# Editing a minibinder against an HNH domain-containing protein

The target is an HNH domain-containing protein, or possibly one domain of it. Its site spans helices, strands and loops and is rich in arginine, histidine and tyrosine.

Target sequence: MVNVMKCKIEGCLKEVRFIEKQVCQMHYFRYMRNGYYELKKNTEERKKIAPRGRVYRRTNPKGYQLLYIPEHPLSHSTGYVYEHRLVIYKRYGENLPNCQICDKPCSWEPYKTHIDHIDEDVSNNEDFNLRVLCNACNVGRSKGKTPKHKIKGATSITYFGETKTASEWGRDSRINVAGHLIRQRKRRGLSDHDCLFMPKITHNGKGVKSDEDRPNK

Starting minibinder, 68 residues: MKLTFKEALEFAGELLEYALRTGEIDEDEFDNLEWLFDELEAGEEMPDDEELEKVMKFFEKMGIEVID

Predicted structure:
Amino acid sequence: MVNVMKCKIEGCLKEVRFIEKQVCQMHYFRYMRNGYYELKKNTEERKKIAPRGRVYRRTNPKGYQLLYIPEHPLSHSTGYVYEHRLVIYKRYGENLPNCQICDKPCSWEPYKTHIDHIDEDVSNNEDFNLRVLCNACNVGRSKGKTPKHKIKGATSITYFGETKTASEWGRDSRINVAGHLIRQRKRRGLSDHDCLFMPKITHNGKGVKSDEDRPNK
Amino acid sequence: MKLTFKEALEFAGELLEYALRTGEIDEDEFDNLEWLFDELEAGEEMPDDEELEKVMKFFEKMGIEVID
């Protein structure tokens, strides 16, 4: 295919999967589960998890920037979308340019396009730092480079005589702090010891501290 | 419930919120899985075997049988 028919639900750009109802799979399952397409608002439960612990901008363990824009055509089921994909979408919309190395077609379909950070700093999402590559050209560019979890932009800490990323530290059996929190702590200027060992402060018993969203406190 | 992997990914955000709310996973598990789902749904790089194993175990825990 494909002439991609879009889901009939306003603002949804997912592919139609169920032709009789003209909706994507997610809206189909929501309707089958609940009897309606609208996300039924459970304000207290959503605030308990998403609003208070879900910030507009996040940095993943590899250093990539994500924004919470659940209505965006490229948003994930988590509600987040990578900033580099947002920047390219703003420039080109649904019709990506051909690969900027080999001139082969690119698209927003999975594994058909990689948005490359020219300076290899994955946190630098300035328009001029991004280019569209097909998957083959991206693989050729990165051949022989550091493994995925050690790419530029990953926060690293040396402790116990070992230099590891925040993600690797978060998986170390000696450490009980998630890698993303280690990175946030490092960014705030906490010592490497406190990044790895400072106790978590829980909110609603599930471990997200809302005070971190108020820098003047 | 029987879903393809693609179908299960589209449900992943709601599953994560439910699993955290009900205590099936803790905050660290939620954060790790959320990062994996974001990466998998972007579809720019193929996941490695370790990443896939974690995701498949989560789906099984939540009663989803991935059929492909």
């Amino acid at each position: 295919m494909v002439n991609v028919m879009k889901c009939k639900i306003e603002g949804c750009l997912k592919e139609v999967r169920f032709i009789e109802k003209q909706v994507c799979q997610m809206h189909y399952f929501r309707y089958m589960r609940n009897g309606y397409y609208e996300l039924k608002k459970n304000t207290e439960e959503r605030k308990k998890i998403a609003p208070r612990g879900r910030v507009y901008r996040r940095t993943n363990p590899k250093g990539y920037q994500l924004l919470y824009i659940p209505e965006h055509p490229l948003s994930h089921s988590t509600g987040y979308v990578y900033e580099h994909r947002l920047v390219i979408y703003k420039r080109y919309g649904e019709n990506l340019p051909n690969c900027q190395i080999c001139d082969k077609p690119c698209s927003w379909e999975p594994y058909k396009t990689h948005i490359d950070h020219i300076d290899e700093d994955v946190s630098n999402n300035e328009d001029f730092n991004l280019r569209v590559l097909c998957n083959a050209c991206n693989v050729g560019r990165s051949k022989g480079k550091t493994p995925k979890h050690k790419i530029k932009g990953a926060t690293s800490i040396t402790y116990f005589g070992e230099t590891k990323t925040a993600s690797e530290w978060g998986r170390d059996s000696r450490i009980n702090v998630a890698g993303h929190l280690i990175r946030q702590r490092k960014r705030r200027g906490l010592s490497d010891h406190d990044c790895l060992f400072m106790p978590k402060i829980t909110h609603n018993g599930k471990g997200v501290k809302s005070d971190e969203d108020r820098p003047n406190k | 419930m029987k879903l393809t992997f693609k179908e299960a990914l589209e449900f992943a955000g709601e599953l994560l919120e439910y699993a955290l709310r009900t205590g099936e996973i803790d905050e660290d598990e939620f954060d790790n899985l959320e990062w994996l789902f974001d990466e998998l749904e972007a579809g720019e790089e193929m996941p490695d075997d370790e990443e896939l194993e974690k995701v498949m175990k989560f789906f099984e825990k939540m009663g989803i049988e991935v059929i492909d």

All structures and binding outcomes here are computed, not measured. Edited positions always belong to the binder, and each design is made from and compared with the best design so far.

## Helix 2 and its neighbours

Problem: What follows from E to Y at position 41 with G to V at position 43?

Solution: Predicted affinity decreases sharply, and both edits are dropped. Binder E41 in helix 2 hydrogen-bonds to target S77, while the loop's G43 makes a backbone hydrogen bond with target Y111. The variant cannot be placed reliably; valine may restrict a turn that glycine allows.

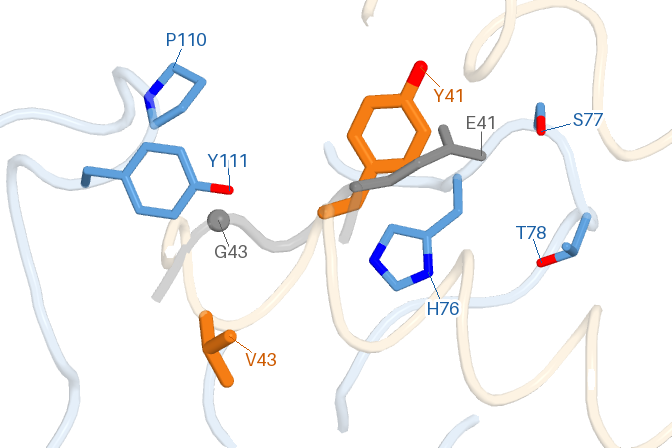
E to Y at position 41 and G to V at position 43, overlaid on the earlier pose, with old side chains gray, new ones orange and target H76, S77 and Y111 blue. The close-ups each come from a single predicted structure, whose polar contacts are dashed; the text follows the consensus of the predictions, so the two can differ.

Problem: What about E to F at position 7, E to L at position 41 and G to V at position 43?

Solution: This design is expected to be a much weaker binder and is discarded. Binder E7 has no stable contact to lose, but leucine cannot reproduce E41's side-chain hydrogen bonds. No dependable pose emerges to separate the effects.

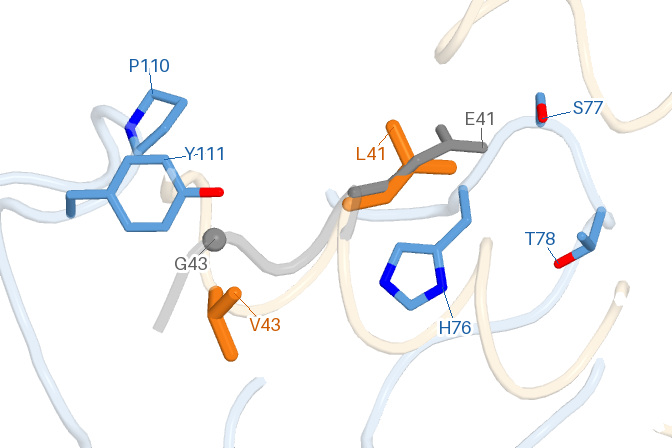
E to L at position 41 and G to V at position 43, overlaid on the earlier pose near target H76, S77 and Y111.

Problem: How do E to D at position 17 and W to D at position 35 fare?

Solution: Predicted affinity increases greatly, and both edits carry forward. In helix 1, binder D17 keeps the salt bridge to target R54 but loses that to target R46. In helix 2, W35's packing along target R58 to P61 gives way to a D35 salt bridge with R58, with P61 contact retained. A small polar group may suit this charged patch better than a bulky ring.

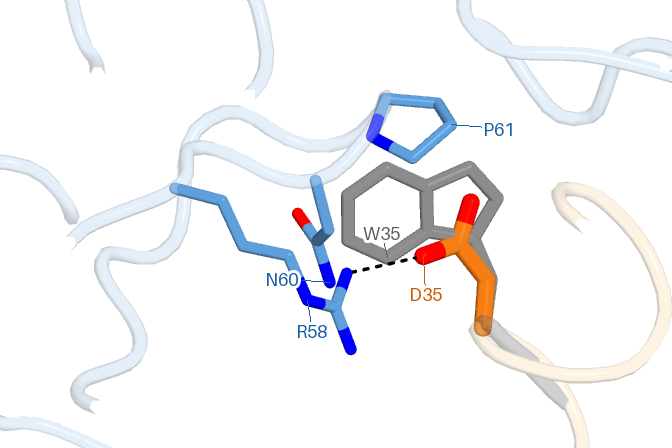
W to D at position 35 near target R58, N60 and P61, with the old binder overlaid on the new pose.

Problem: What comes of D to E at position 28, D to E at position 38 and E to M at position 39?

Solution: Predicted affinity decreases, so none is kept. Binder position 28 loses its hydrogen bond to target S167, and position 39 trades a salt bridge with target K62 for a backbone hydrogen bond to target Y82. Binder E38 retains hydrogen bonds to target H76 and T78 but loses the bridge to target R58, suggesting that the acid's length matters.

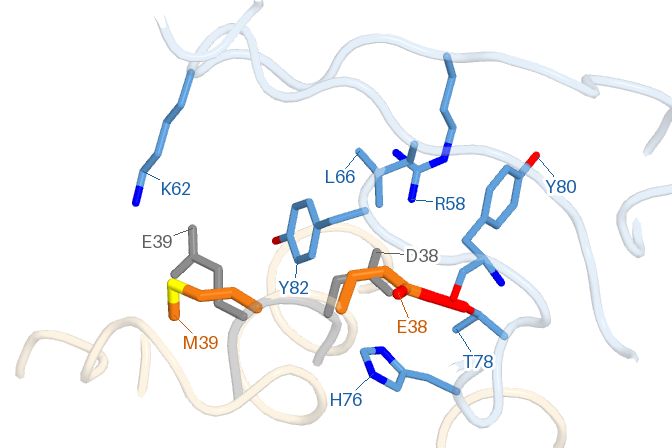
D to E at position 38 and E to M at position 39, among target R58, K62, H76, T78 and Y82.

## The binder's loop and surrounding helices

Problem: What happens with L to P at position 16 and E to N at position 44?

Solution: A much weaker binder is expected, and the edits are left behind. The model finds no reliable placement. Binder L16 only grazes the target, but proline may distort helix 1. Neutral asparagine also cannot replace the loop's salt bridge from E44 to target R85.

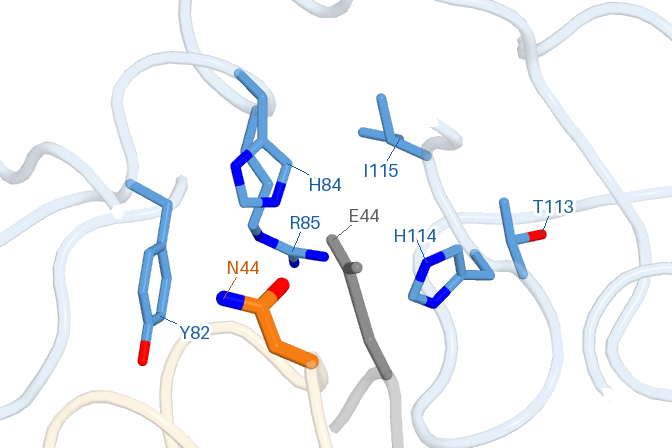
E to N at position 44, overlaid on the earlier pose beside target H84, R85 and H114.

Problem: What is the effect of E to H at position 27 and E to W at position 51?

Solution: Predicted affinity decreases steeply, and neither stays. Binder E27 pairs with target R183, whereas E51 in helix 3 has no lasting contact. Losing the charge pair may matter, but the new complex is too uncertain to tell.

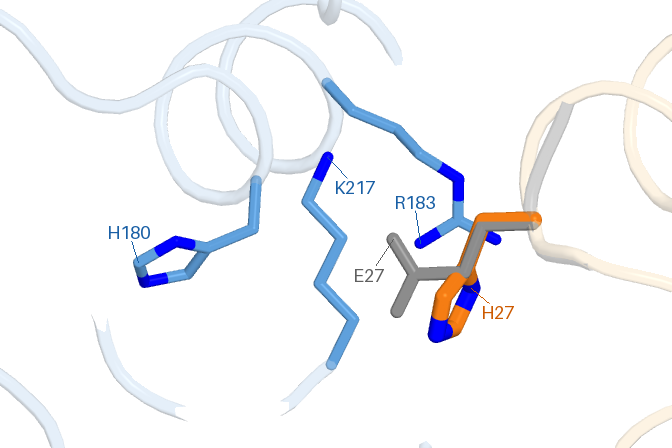
E to H at position 27, overlaid on the earlier pose near target H180, R183 and K217.

Problem: How about F to L at position 11, P to A at position 47 and E to F at position 51?

Solution: The design is expected to be a far weaker binder and is set aside. Beforehand, binder F11 rests against target F29, and binder P47 against target Y111. Afterwards there is no trustworthy pose, so contacts cannot explain the result.

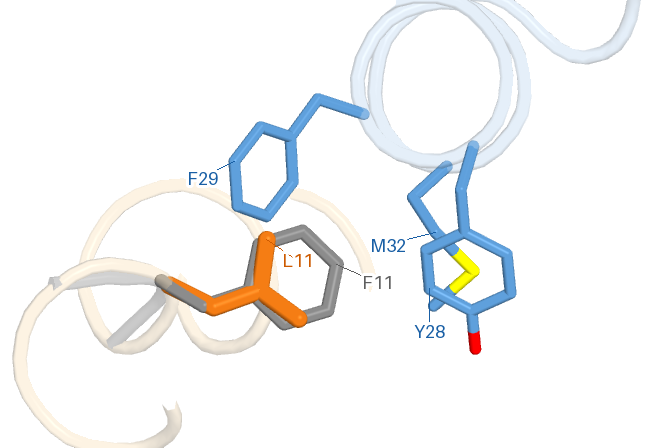
F to L at position 11, overlaid on the earlier pose beside target Y28, F29 and M32.

Problem: What do E to Y at position 34, D to L at position 38 and E to N at position 45 do?

Solution: Predicted affinity decreases greatly, and the best design so far stands. Binder E34 forms salt bridges with target R54 and R187, binder D38 with target R58, and binder E45 makes only glancing contact. The variant's placement is uncertain, plausibly because it removes acids facing a positive surface.

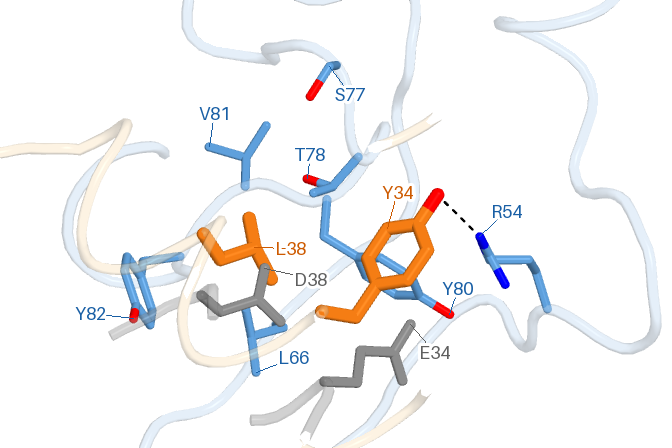
E to Y at position 34 and D to L at position 38, near target R54, L66, T78 and Y82.

Problem: What results from E to A at position 34, E to W at position 44 and M to W at position 46?

Solution: A weaker binder is expected, and the edits are dropped. The pose changes, and binder position 34 loses its salt bridges. Binder W44 lies against target L74, R85 and W108, while W46 still meets target Y111. This packing apparently fails to repay the lost charge pairs.

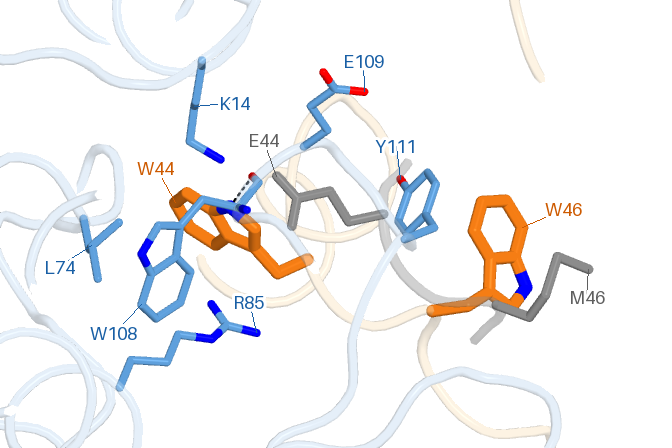
E to W at position 44 and M to W at position 46 near target R85, W108 and Y111, with the old binder overlaid on the new pose.

## Helices 1 and 2 around target S77

Problem: Where do E to A at position 10, E to P at position 14 and D to N at position 35 lead?

Solution: Predicted affinity increases, and all three carry forward. Binder position 10 remains peripheral, and P14 keeps contact with target F29 but gives up the salt bridge to target R33. Binder N35 holds target R58 through a hydrogen bond instead of a salt bridge. These contacts do not readily explain the gain.

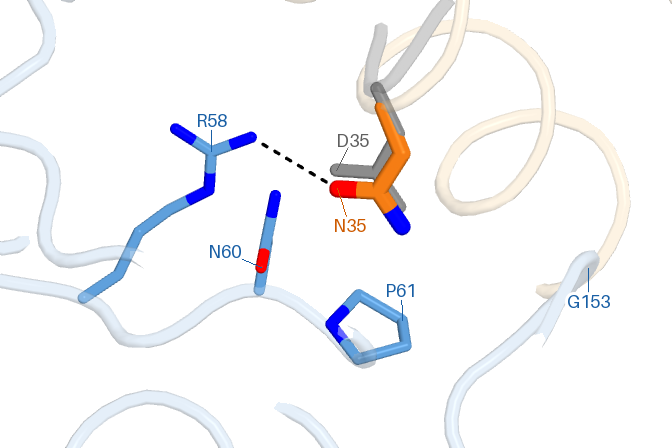
D to N at position 35, beside target R58, N60 and P61.

Problem: How does the design respond to E to Q at position 41 and M to R at position 46?

Solution: It is expected to be a much weaker binder, so neither edit stays. Binder Q41 still hydrogen-bonds to target S77 but no longer to its backbone, and binder D38 loses its hydrogen bond to target H76. Binder R46 keeps contact with target Y111. Both edits make the binder more positive, which may suit this basic site poorly.

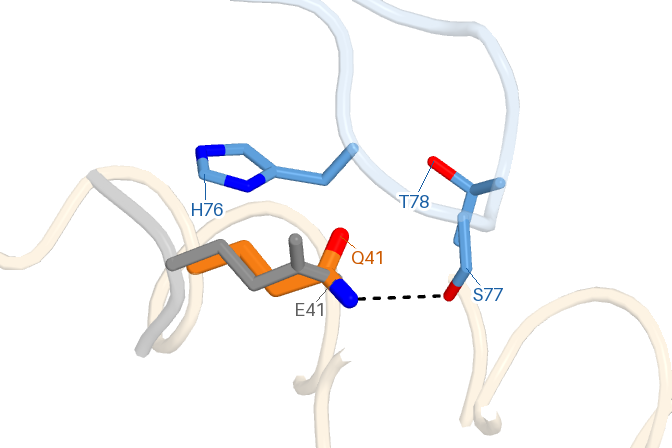
E to Q at position 41, beside target H76, S77 and T78.

Problem: What if F to H at position 30 accompanies E to Q at position 41 and M to R at position 46?

Solution: Predicted affinity decreases, though less severely, and the design is discarded. Binder position 30 loses its packing against target R52. Here binder Q41 keeps its hydrogen bonds to target S77, backbone included, which may soften the loss, and position 46 still touches target Y111.

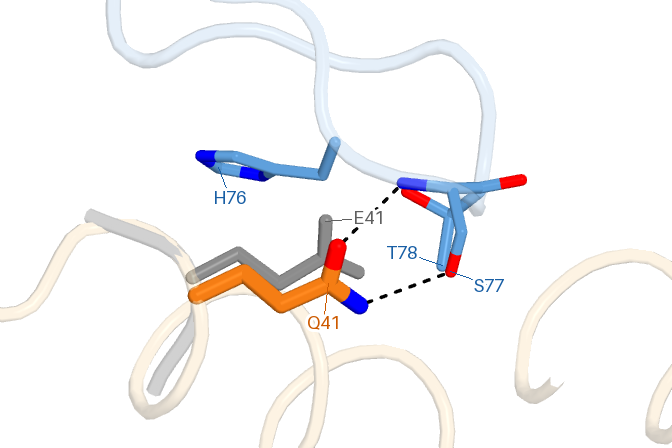
E to Q at position 41, with target H76, S77 and T78.

Problem: What follows from G to E at position 13 and E to Y at position 51?

Solution: Predicted affinity decreases sharply, and both are dropped. Binder E13 keeps a backbone bond to target S77 and reaches target Y68 and T78, while binder Y51 only brushes target K62. However, the pose shifts and binder D38 loses its packing against target Y82. A side chain at position 13 may push the helices out of place.

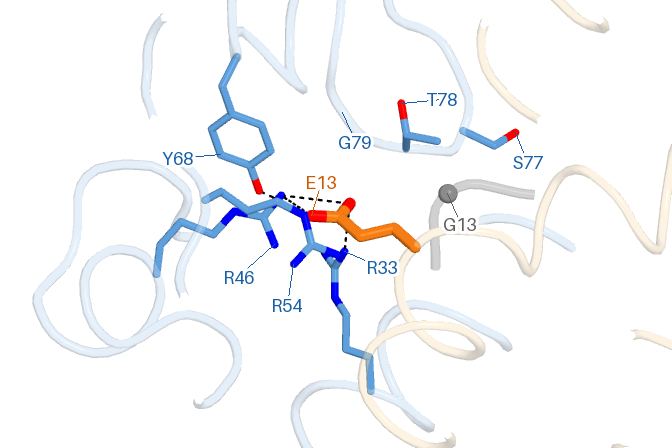
G to E at position 13, near target Y68, S77 and T78.

Problem: How do F to Q at position 30, E to D at position 41 and E to W at position 51 fare?

Solution: A far weaker binder is expected, and none is kept. Binder Q30 loses contact with target R52, and binder W51 finds no steady partner. Binder D41 still bonds to target S77, but the pose shifts and binder A42 loses its backbone hydrogen bond to target R85. The shorter acid may pull helix 2 out of position.

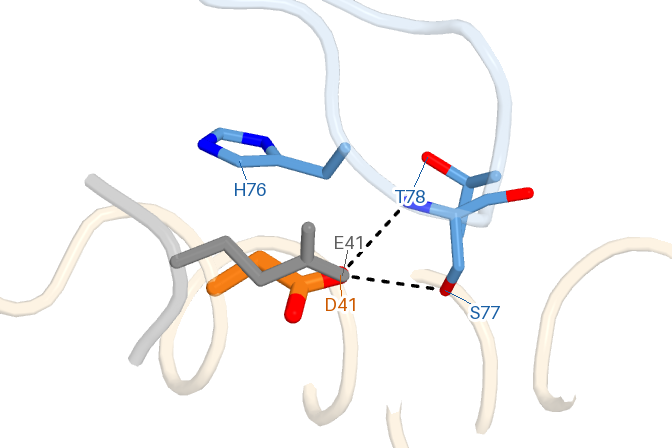
E to D at position 41, beside target H76, S77 and T78.

Problem: What comes of F to I at position 11 and E to M at position 39?

Solution: This design is expected to be a stronger binder, and both edits are kept. The pose shifts, and binder position 11 leaves target Y28 and F29. Binder M39 again exchanges the salt bridge with target K62 for a backbone hydrogen bond to target Y82. That edit also appears in a losing design, so its value may depend on its companions.

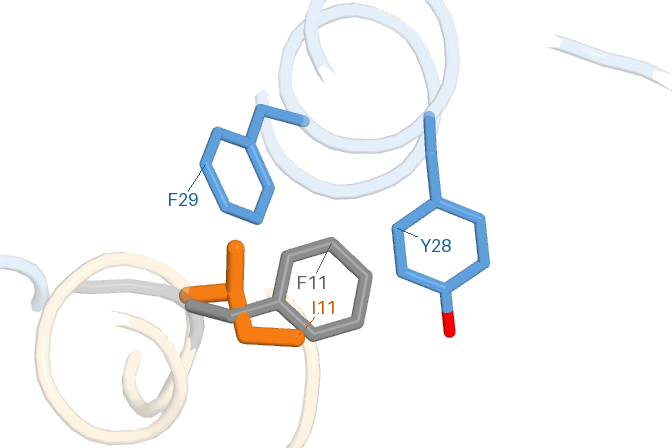
F to I at position 11 near target Y28 and F29, with the old binder overlaid on the new pose.

## The whole interface

The best design overall carries A10, I11, P14, D17, N35 and M39, and is expected to be a much stronger binder than the start.

Its sequence: MKLTFKEALAIAGPLLDYALRTGEIDEDEFDNLENLFDMLEAGEEMPDDEELEKVMKFFEKMGIEVID

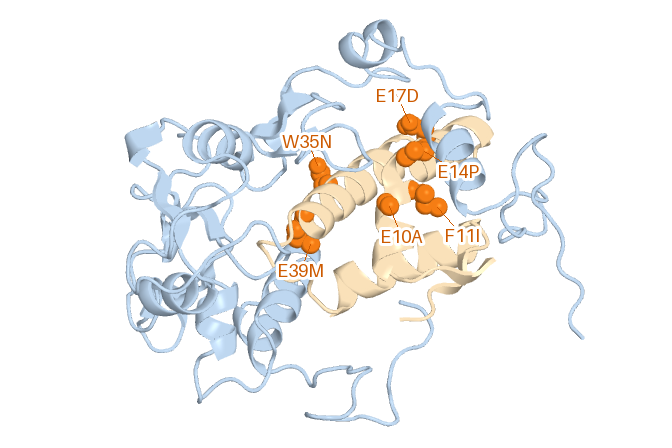
The final complex, with the target pale blue, the binder pale orange and side chains that differ from the start as orange spheres.

The predictions favor acids facing the target's basic residues: binder D17 and E34 at target R54, binder E34 and D38 at target R58, binder E44 at target R85, and binder E45 at target K62. They favor aspartate at position 38 and glutamate at 41 for hydrogen bonding along target H76 to T78, a small polar side chain at 35, and methionine at 46 against target Y111. Binder positions 9, 13, 39, 42 and 43 bond through their backbones, with glycine preferred at 13 and 43.

Because the edits come in groups, single-position lessons remain inferences. Still, the predictions argue against neutralizing the acids at 34, 38, 41 and 44, changing their length at 38 or 41, enlarging those glycines, or placing an aromatic residue at 51.